Fitting a minibinder to a ChrR-like cupin protein

A binder that covers greasy side chains can gain by shielding them from water, but covering a charged group has a cost unless something replaces the water it loses. This site posed both problems at once, with hydrophobic and charged residues side by side across helices, a strand and nearby loops. The target was a ChrR-like cupin domain-containing protein from Hyphomonas, and the design was an 86-residue minibinder.

Target sequence: MAKLDDGSFLYAMDDKPWYRFIQNPDDAIRLLHVDETAQQVVFVQRFSADTRHHMHTHHCTAIAYTLSGTWKYDDTEIPEGTLAYEPYKSTHTPMTSDGNVADVLVILTAINKDGRFLELHGEDGESFELNLEVFKLMDSMSPEEFLDFQRAQAGAGGSAD

Starting binder: MGKGLKTLLKNFLRMFSSPKADNPKKVIGFIAKAYKLPEDVREELEKLFSEYVKKRRGKSLEEKRKILEEYNKKLDEIMEKYEKSQ

Predicted structure:
């Protein structure tokens, strides 16, 4: 990371670790920037092959640029080089199929300055909000600590059940 | 501090499913470290979350929703006291 005289930050992607998920260890995010003032988070989402994420509702605006591979919303394929603008209150289910993987650059902005980004919908009517404070918590941990946190919480799937 | 921490804690109340699988003290430990919470606030949150997880054992979905509502109110009380002390 380089901080310039005007307050700009330069991030080399390879300097940021991959944070992995116990439920889908081949899925990962690379957390690039967390900005409380701008109410914004920037990360790369890695999709493993034939994975389905939770249907989610945006309480933010999102930009998703496909760096490599192909992913989709439901029936709409999103290949490499595609910029997706996801407006406030949009709802969709990101996924990969047909053996495709994808790396997607994501920018979330909480336009109401309430720190709210994504509401992930579970099958039992429960939801979890993936918000600014969750990203701040993740950023305060190493990837190993983030795995330990997930094990301690168990709520993202009740792995012991 | 703001609304973000309270929202985060309410998210984690919703996510806990089982007293045998969940470790609320360890989860609160991570959060308390990240937010540099005072020891008394950390202890109150640990007790609240531990009690919540135990109370849900063997309950129906509707009973679990009522317990969550009760504990959201208790969490609001803890957070209001903490915010006033800041």
């Amino acid at each position: 990371m380089a901080k310039l005289d005007d307050g700009s930050f330069l991030y080399a992607m390879d300097d940021k670790p991959w944070y992995r998920f116990i439920q889908n260890p081949d899925d990962a995010i690379r957390l690039l920037h967390v900005d409380e003032t701008a109410q914004q988070v920037v990360f790369v989402q890695r999709f493993s092959a034939d994975t389905r994420h939770h249907m989610h509702t945006h309480h933010c605006t999102a930009i998703a640029y496909t760096l490599s591979g192909t992913w989709k919303y439901d029936d709409t394929e999103i290949p490499e080089g595609t910029l997706a603008y996801e407006p406030y209150k949009s709802t969709h289910t990101p996924m990969t199929s047909d053996g495709n993987v994808a790396d997607v650059l994501v920018i979330l902005t909480a336009i109401n300055k309430d720190g709210r980004f994504l509401e992930l919908h579970g099958e039992d009517g429960e939801s979890f909000e993936l918000n600014l404070e969750v990203f701040k918590l993740m950023d305060s941990m190493s990837p190993e600590e983030f795995l330990d946190f997930q094990r301690a919480q168990a709520g993202a799937g009740g792995s012991a059940d | 501090m703001g609304k973000g921490l309270k929202t985060l804690l309410k998210n984690f109340l919703r996510m806990f499913s089982s007293p045998k699988a969940d470790n609320p003290k360890k989860v609160i430990g991570f959060i308390a470290k990240a937010y540099k919470l005072p020891e008394d606030v950390r202890e109150e949150l640990e007790k609240l979350f531990s009690e919540y997880v135990k109370k849900r054992r063997g309950k129906s979905l509707e009973e679990k929703r009522k317990i969550l509502e009760e504990y959201n109110k208790k969490l609001d009380e803890i957070m209001e006291k903490y915010e006033k002390s800041q």

All structures and effects on binding described here were computed, and none has been tested by experiment.

The binder met the target mainly through two helices joined by a loop. Each step made one change to the incumbent, the best design up to that point, and was judged against it.

The first step was F12I, in the binder's first helix, where the phenylalanine lay against target F149 and Q153. The design ranked better and became the incumbent. Isoleucine kept those partners while the pose shifted, bringing binder I31 against F149 and letting binder S17 hydrogen-bond to the backbone of target A154. The smaller side chain may have let the binder settle more comfortably.

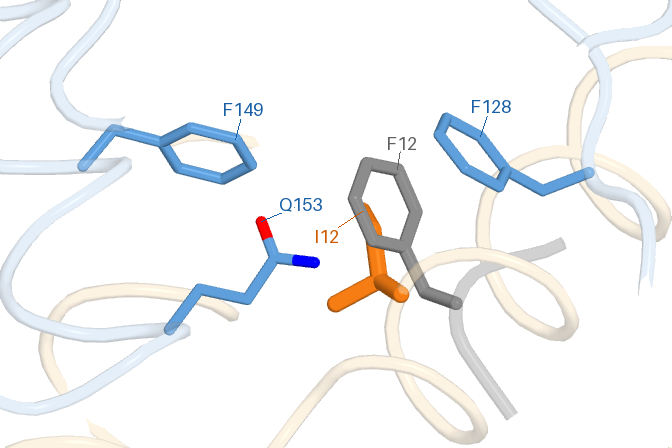
F12I is shown near target F128, F149 and Q153, with the old side chain gray, the new one orange and target residues blue. Dashes in these pictures mark polar contacts in a single prediction; the text goes by what most predictions agree on, which may be fewer bonds.

Next came A21E, at a binder loop position with no consistent target contact. The ranking hardly moved, and the incumbent stayed. Glutamate found no steady partner either and presumably faced water, where a charge is easily accommodated.

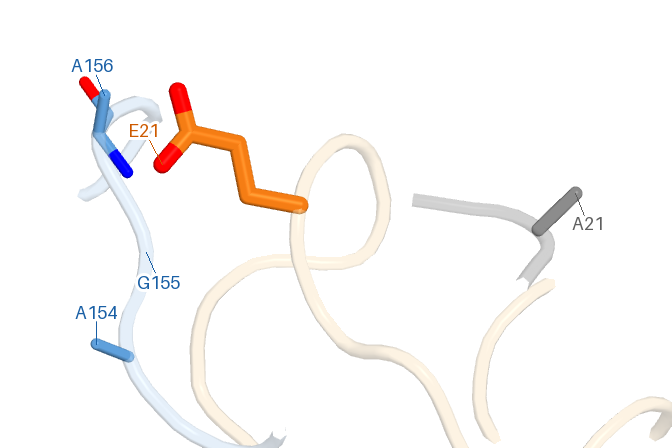
A21E is shown near target A154, G155 and A156, with the old binder laid onto the new pose.

In the binder's second helix, I31V shortened a side chain that touched target L137 and F149. This ranked better and was carried forward. Valine touched only L137, but binder L8 now reached that leucine too, and the backbone of binder G4 hydrogen-bonded to target N131. A hydrogen bond from binder Y35 to target E133 was lost. Removing a methyl group perhaps gave the first helix room to close in.

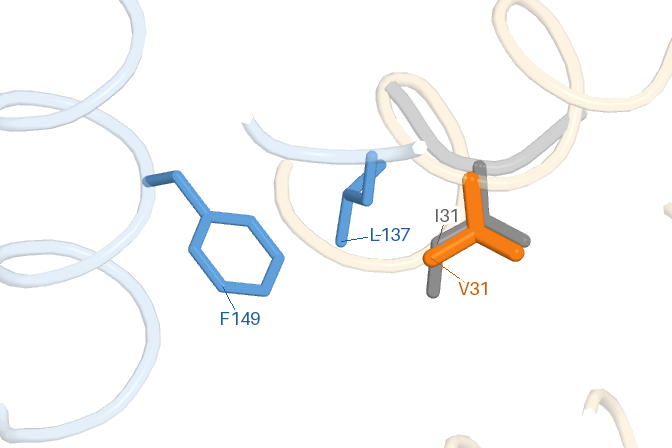
I31V is shown with target L137 and F149.

Its neighbor, binder F30, spanned target M141, E145 and F149, and the following step was F30I. The result ranked worse. Isoleucine retained M141 and F149 but fell short of E145, suggesting that a compact branched group covered this surface less well than a broad ring.

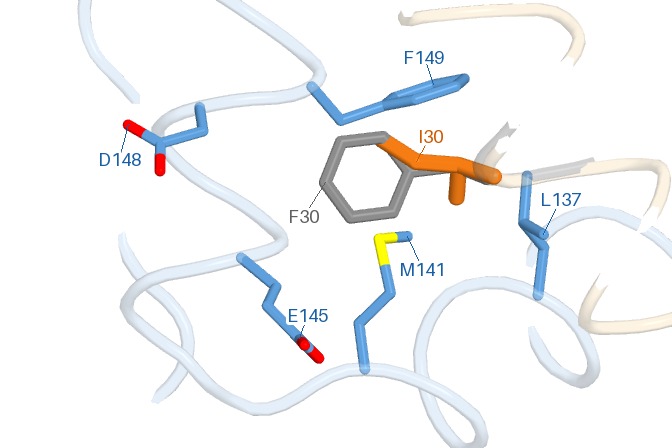
F30I is shown with target L137, M141, E145, D148 and F149.

V27L altered a second-helix residue nestled among target F149, A152 and Q153. The design ranked far worse. No reliable pose emerged, so there were no new contacts to interpret. A plausible explanation is that leucine was too long for a closely enclosed spot and kept the surfaces apart.

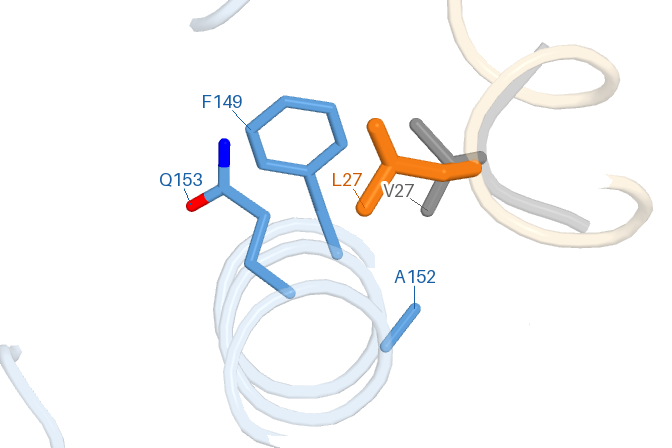
V27L is shown with target F149, A152 and Q153.

Back on the first helix, L8F replaced the leucine resting against target E133, V134 and L137. It ranked worse than the incumbent. The ring touched the same residues, but the binder lost its hydrogen bonds from G4 to target N131 and from N11 to the backbone of target E129, along with the contact between its T7 and E129. The rigid ring probably nudged the helix away from the target's strand, and polar contacts gained by the second helix did not compensate.

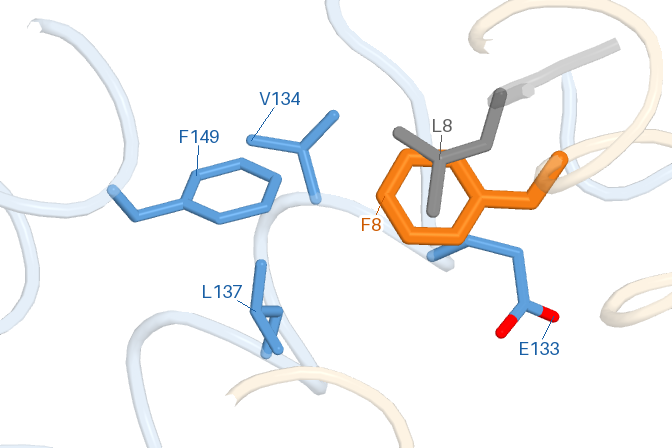
L8F is shown with target E133, V134, L137 and F149.

Farther along that helix, binder M15 touched target F128 and Q153 before the change M15N. A worse ranking followed. Asparagine still met F128 and hydrogen-bonded to the backbone of target E129, but the pose shifted and binder G4, T7 and N11 lost their links to N131 and E129. A short polar group seemed a poor substitute for a long, greasy one beside an aromatic ring.

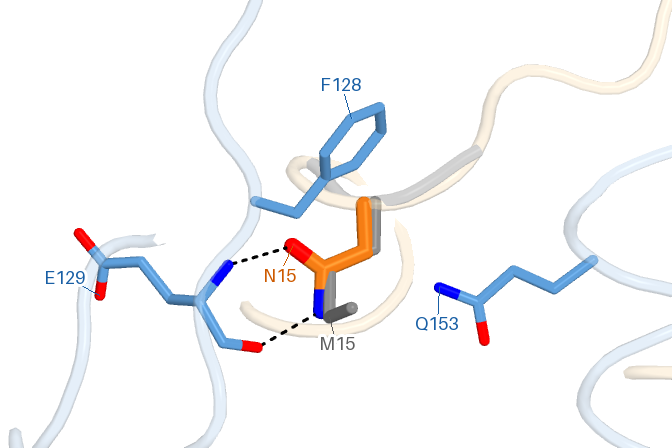
M15N is shown near target F128, E129 and Q153, with the old binder laid onto the new pose.

I12F then restored the original phenylalanine, now with V31 present, where isoleucine had been touching target F149. This version ranked worse. The ring reached both F149 and L137, while binder L8 and V31 lost contact with L137. It apparently crowded its own neighbors, in keeping with the earlier preference for isoleucine.

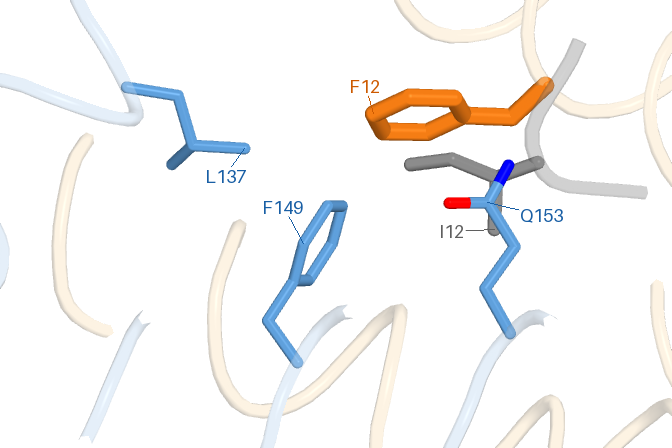
I12F is shown with target L137, F149 and Q153.

L8M returned to the binder leucine beside target E133, V134 and L137. The design ranked about level with the incumbent and was not kept. Methionine preserved those contacts, and the hydrogen bonds to the strand survived. Its flexible chain could presumably adapt to the space in a way that phenylalanine could not.

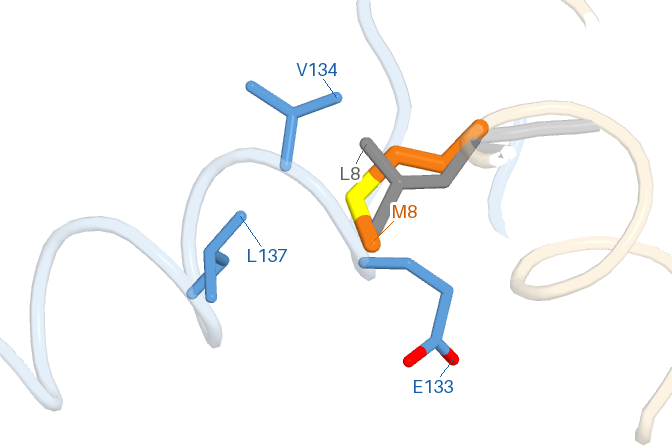
L8M is shown with target E133, V134 and L137.

With F30A, the binder ring lying across target M141, E145 and F149 was cut to a methyl group. That ranked worse. Alanine touched only F149, and although binder V31 also came to meet F149, M141 and E145 were left without their partner. As with isoleucine, lost coverage was the likely cost.

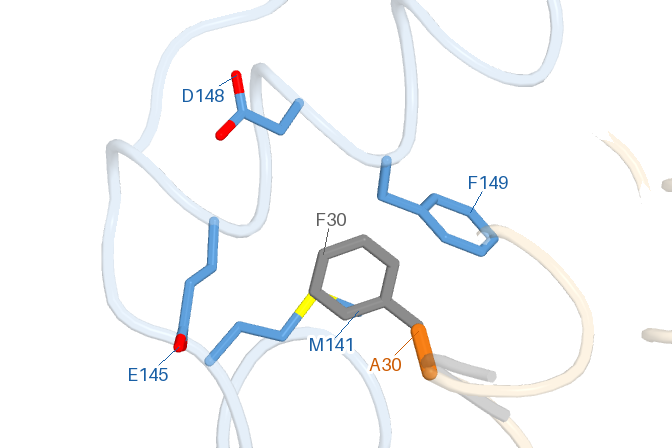
F30A is shown with target M141, E145, D148 and F149.

K26E reversed the charge of a second-helix residue that leaned on target A152. The ranking was worse. Glutamate still touched A152, but binder L8 lost target L137, and binder M15 and F16 lost target Q153. Repulsion from nearby target D148 could have disturbed the fit, although the lysine had shown no salt bridge to it.

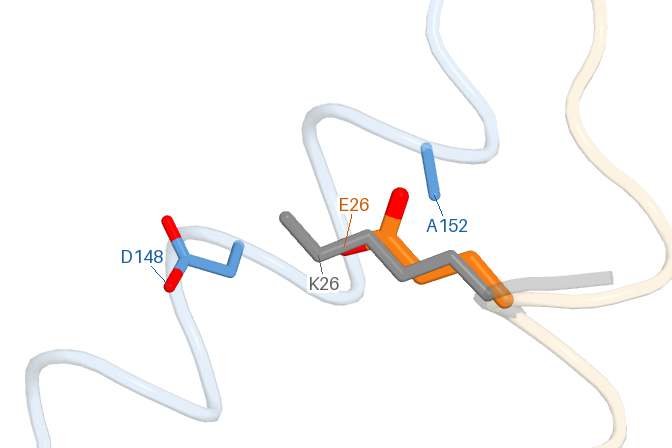
K26E is shown with target D148 and A152.

Y35F removed the hydroxyl from a second-helix tyrosine, which in the incumbent rested on target E133 and hydrogen-bonded to its backbone. The design ranked far better and took over as incumbent. Phenylalanine lay against E133 and K136, and binder A34 gained contact with target L137. Charged side chains have hydrocarbon stems, and the ring may have settled on these more easily without a hydroxyl to satisfy. A hydrogen bond, in other words, need not pay for the constraints it imposes.

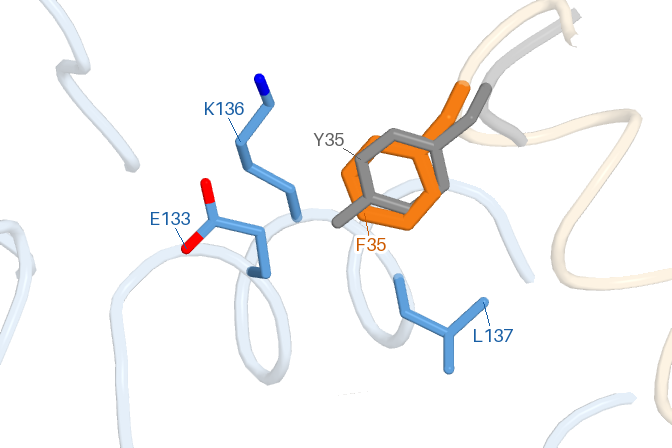
Y35F is shown with target E133, K136 and L137.

In the binder's loop, F16V replaced a ring that lay against target Q153. It ranked about the same, leaving the incumbent in place. Valine only grazed Q153, while binder M15 regained contact with it. The phenyl ring had apparently contributed little that could not be made up nearby.

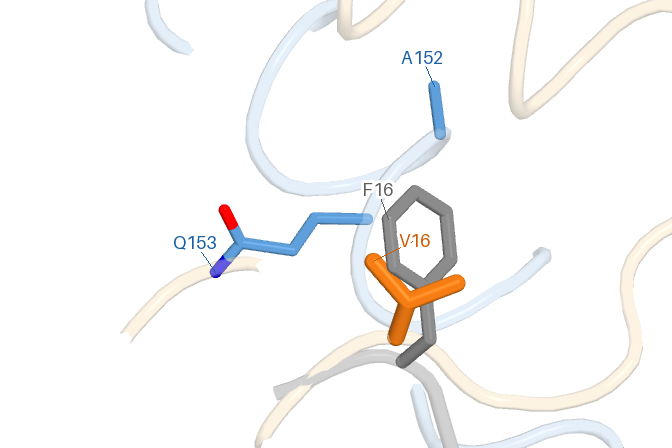
F16V is shown with target A152 and Q153.

S18E changed a binder loop serine that just brushed target A154. Here too the ranking was essentially unchanged, and the serine was retained. Glutamate made only glancing contact with target G155, so its charge probably stayed in water.

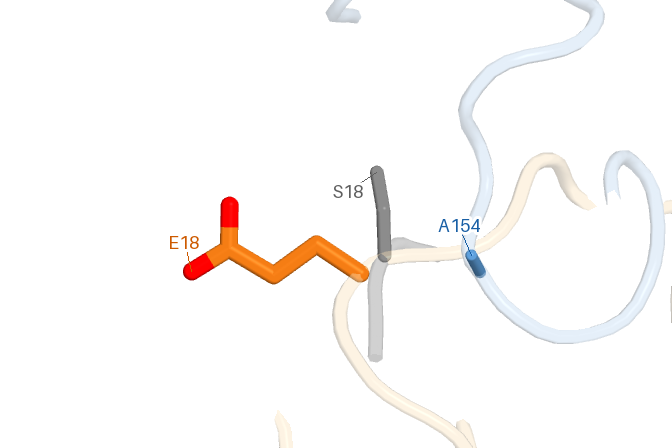
S18E is shown with target A154.

F16H revisited the binder phenylalanine beside target Q153. This one ranked better and became the incumbent. Histidine kept the contact, and hydrogen bonds to Q153 appeared from the binder's I12 backbone, S17 and S18, while a backbone pairing between binder N23 and target A152 was lost. Since valine had brought no gain, simply removing the phenyl group was unlikely to be the reason. A smaller, polar ring may have helped the loop lie against this polar stretch.

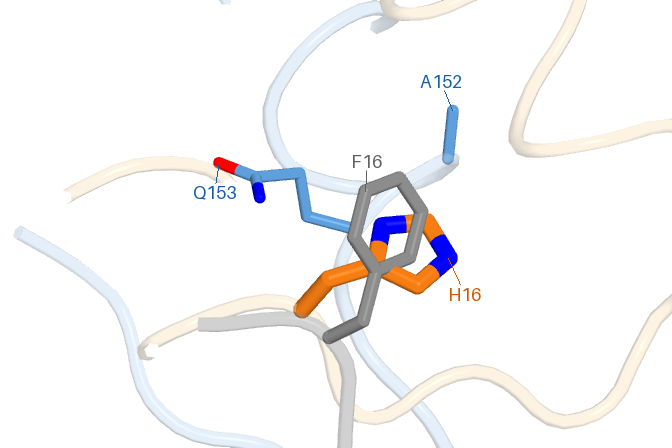
F16H is shown with target A152 and Q153.

F35Q put an amide in place of the binder ring resting on target E133 and K136. The design ranked worse and was set aside. Glutamine scarcely reached either residue, and neither a new salt bridge from binder R14 to target E126 nor a hydrogen bond from binder H16 to Q153 made up the difference. Together with the tyrosine result, this suggested that the position suited a nonpolar ring despite its charged surroundings.

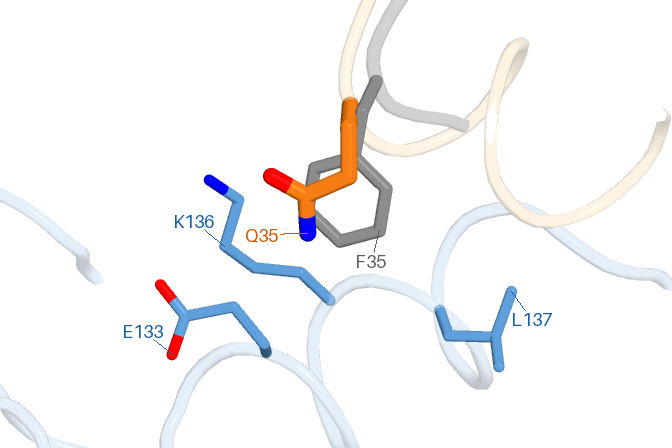
F35Q is shown with target E133, K136 and L137.

The best design overall carried F12I, F16H, I31V and Y35F. It ranked far better than the starting binder, and its interface was predicted with confidence.

Final binder: MGKGLKTLLKNILRMHSSPKADNPKKVIGFVAKAFKLPEDVREELEKLFSEYVKKRRGKSLEEKRKILEEYNKKLDEIMEKYEKSQ

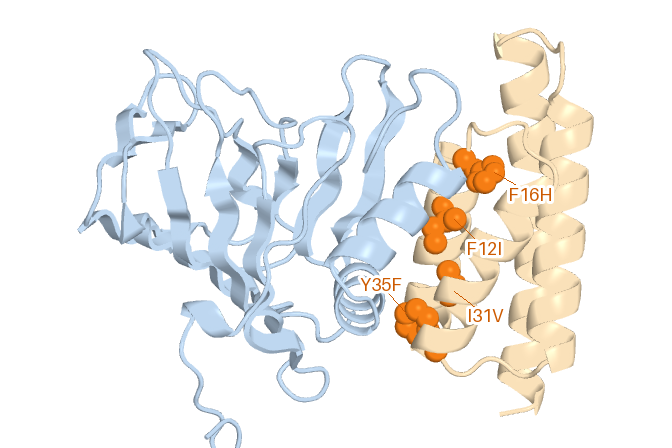
The final complex is shown with the target pale blue, the binder pale orange and the side chains that differ from the start as orange spheres.

What the predictions favored against this target was hydrophobic packing of carefully matched size. Around target V134, L137 and F149, that meant leucine or methionine at binder position 8, isoleucine at 12, and valine at 27 and 31. Phenylalanine was favored at binder position 30, across target M141, E145 and F149, and at 35, against target E133 and K136. Around this core, the models preferred binder M15 beside target F128, K26 beside A152 and H16 beside Q153, with hydrogen bonds tying the first helix to the target's strand and the loop to Q153. Binder positions 18 and 21 tolerated a negative charge without benefit.

The predictions argued against phenylalanine at binder positions 8 and 12, smaller side chains at 30, a short polar residue at 15, an acid at 26, polar groups at 35 and, most strongly, leucine at 27. An added hydrogen bond or salt bridge was no guarantee of better predicted binding when the packing around it suffered.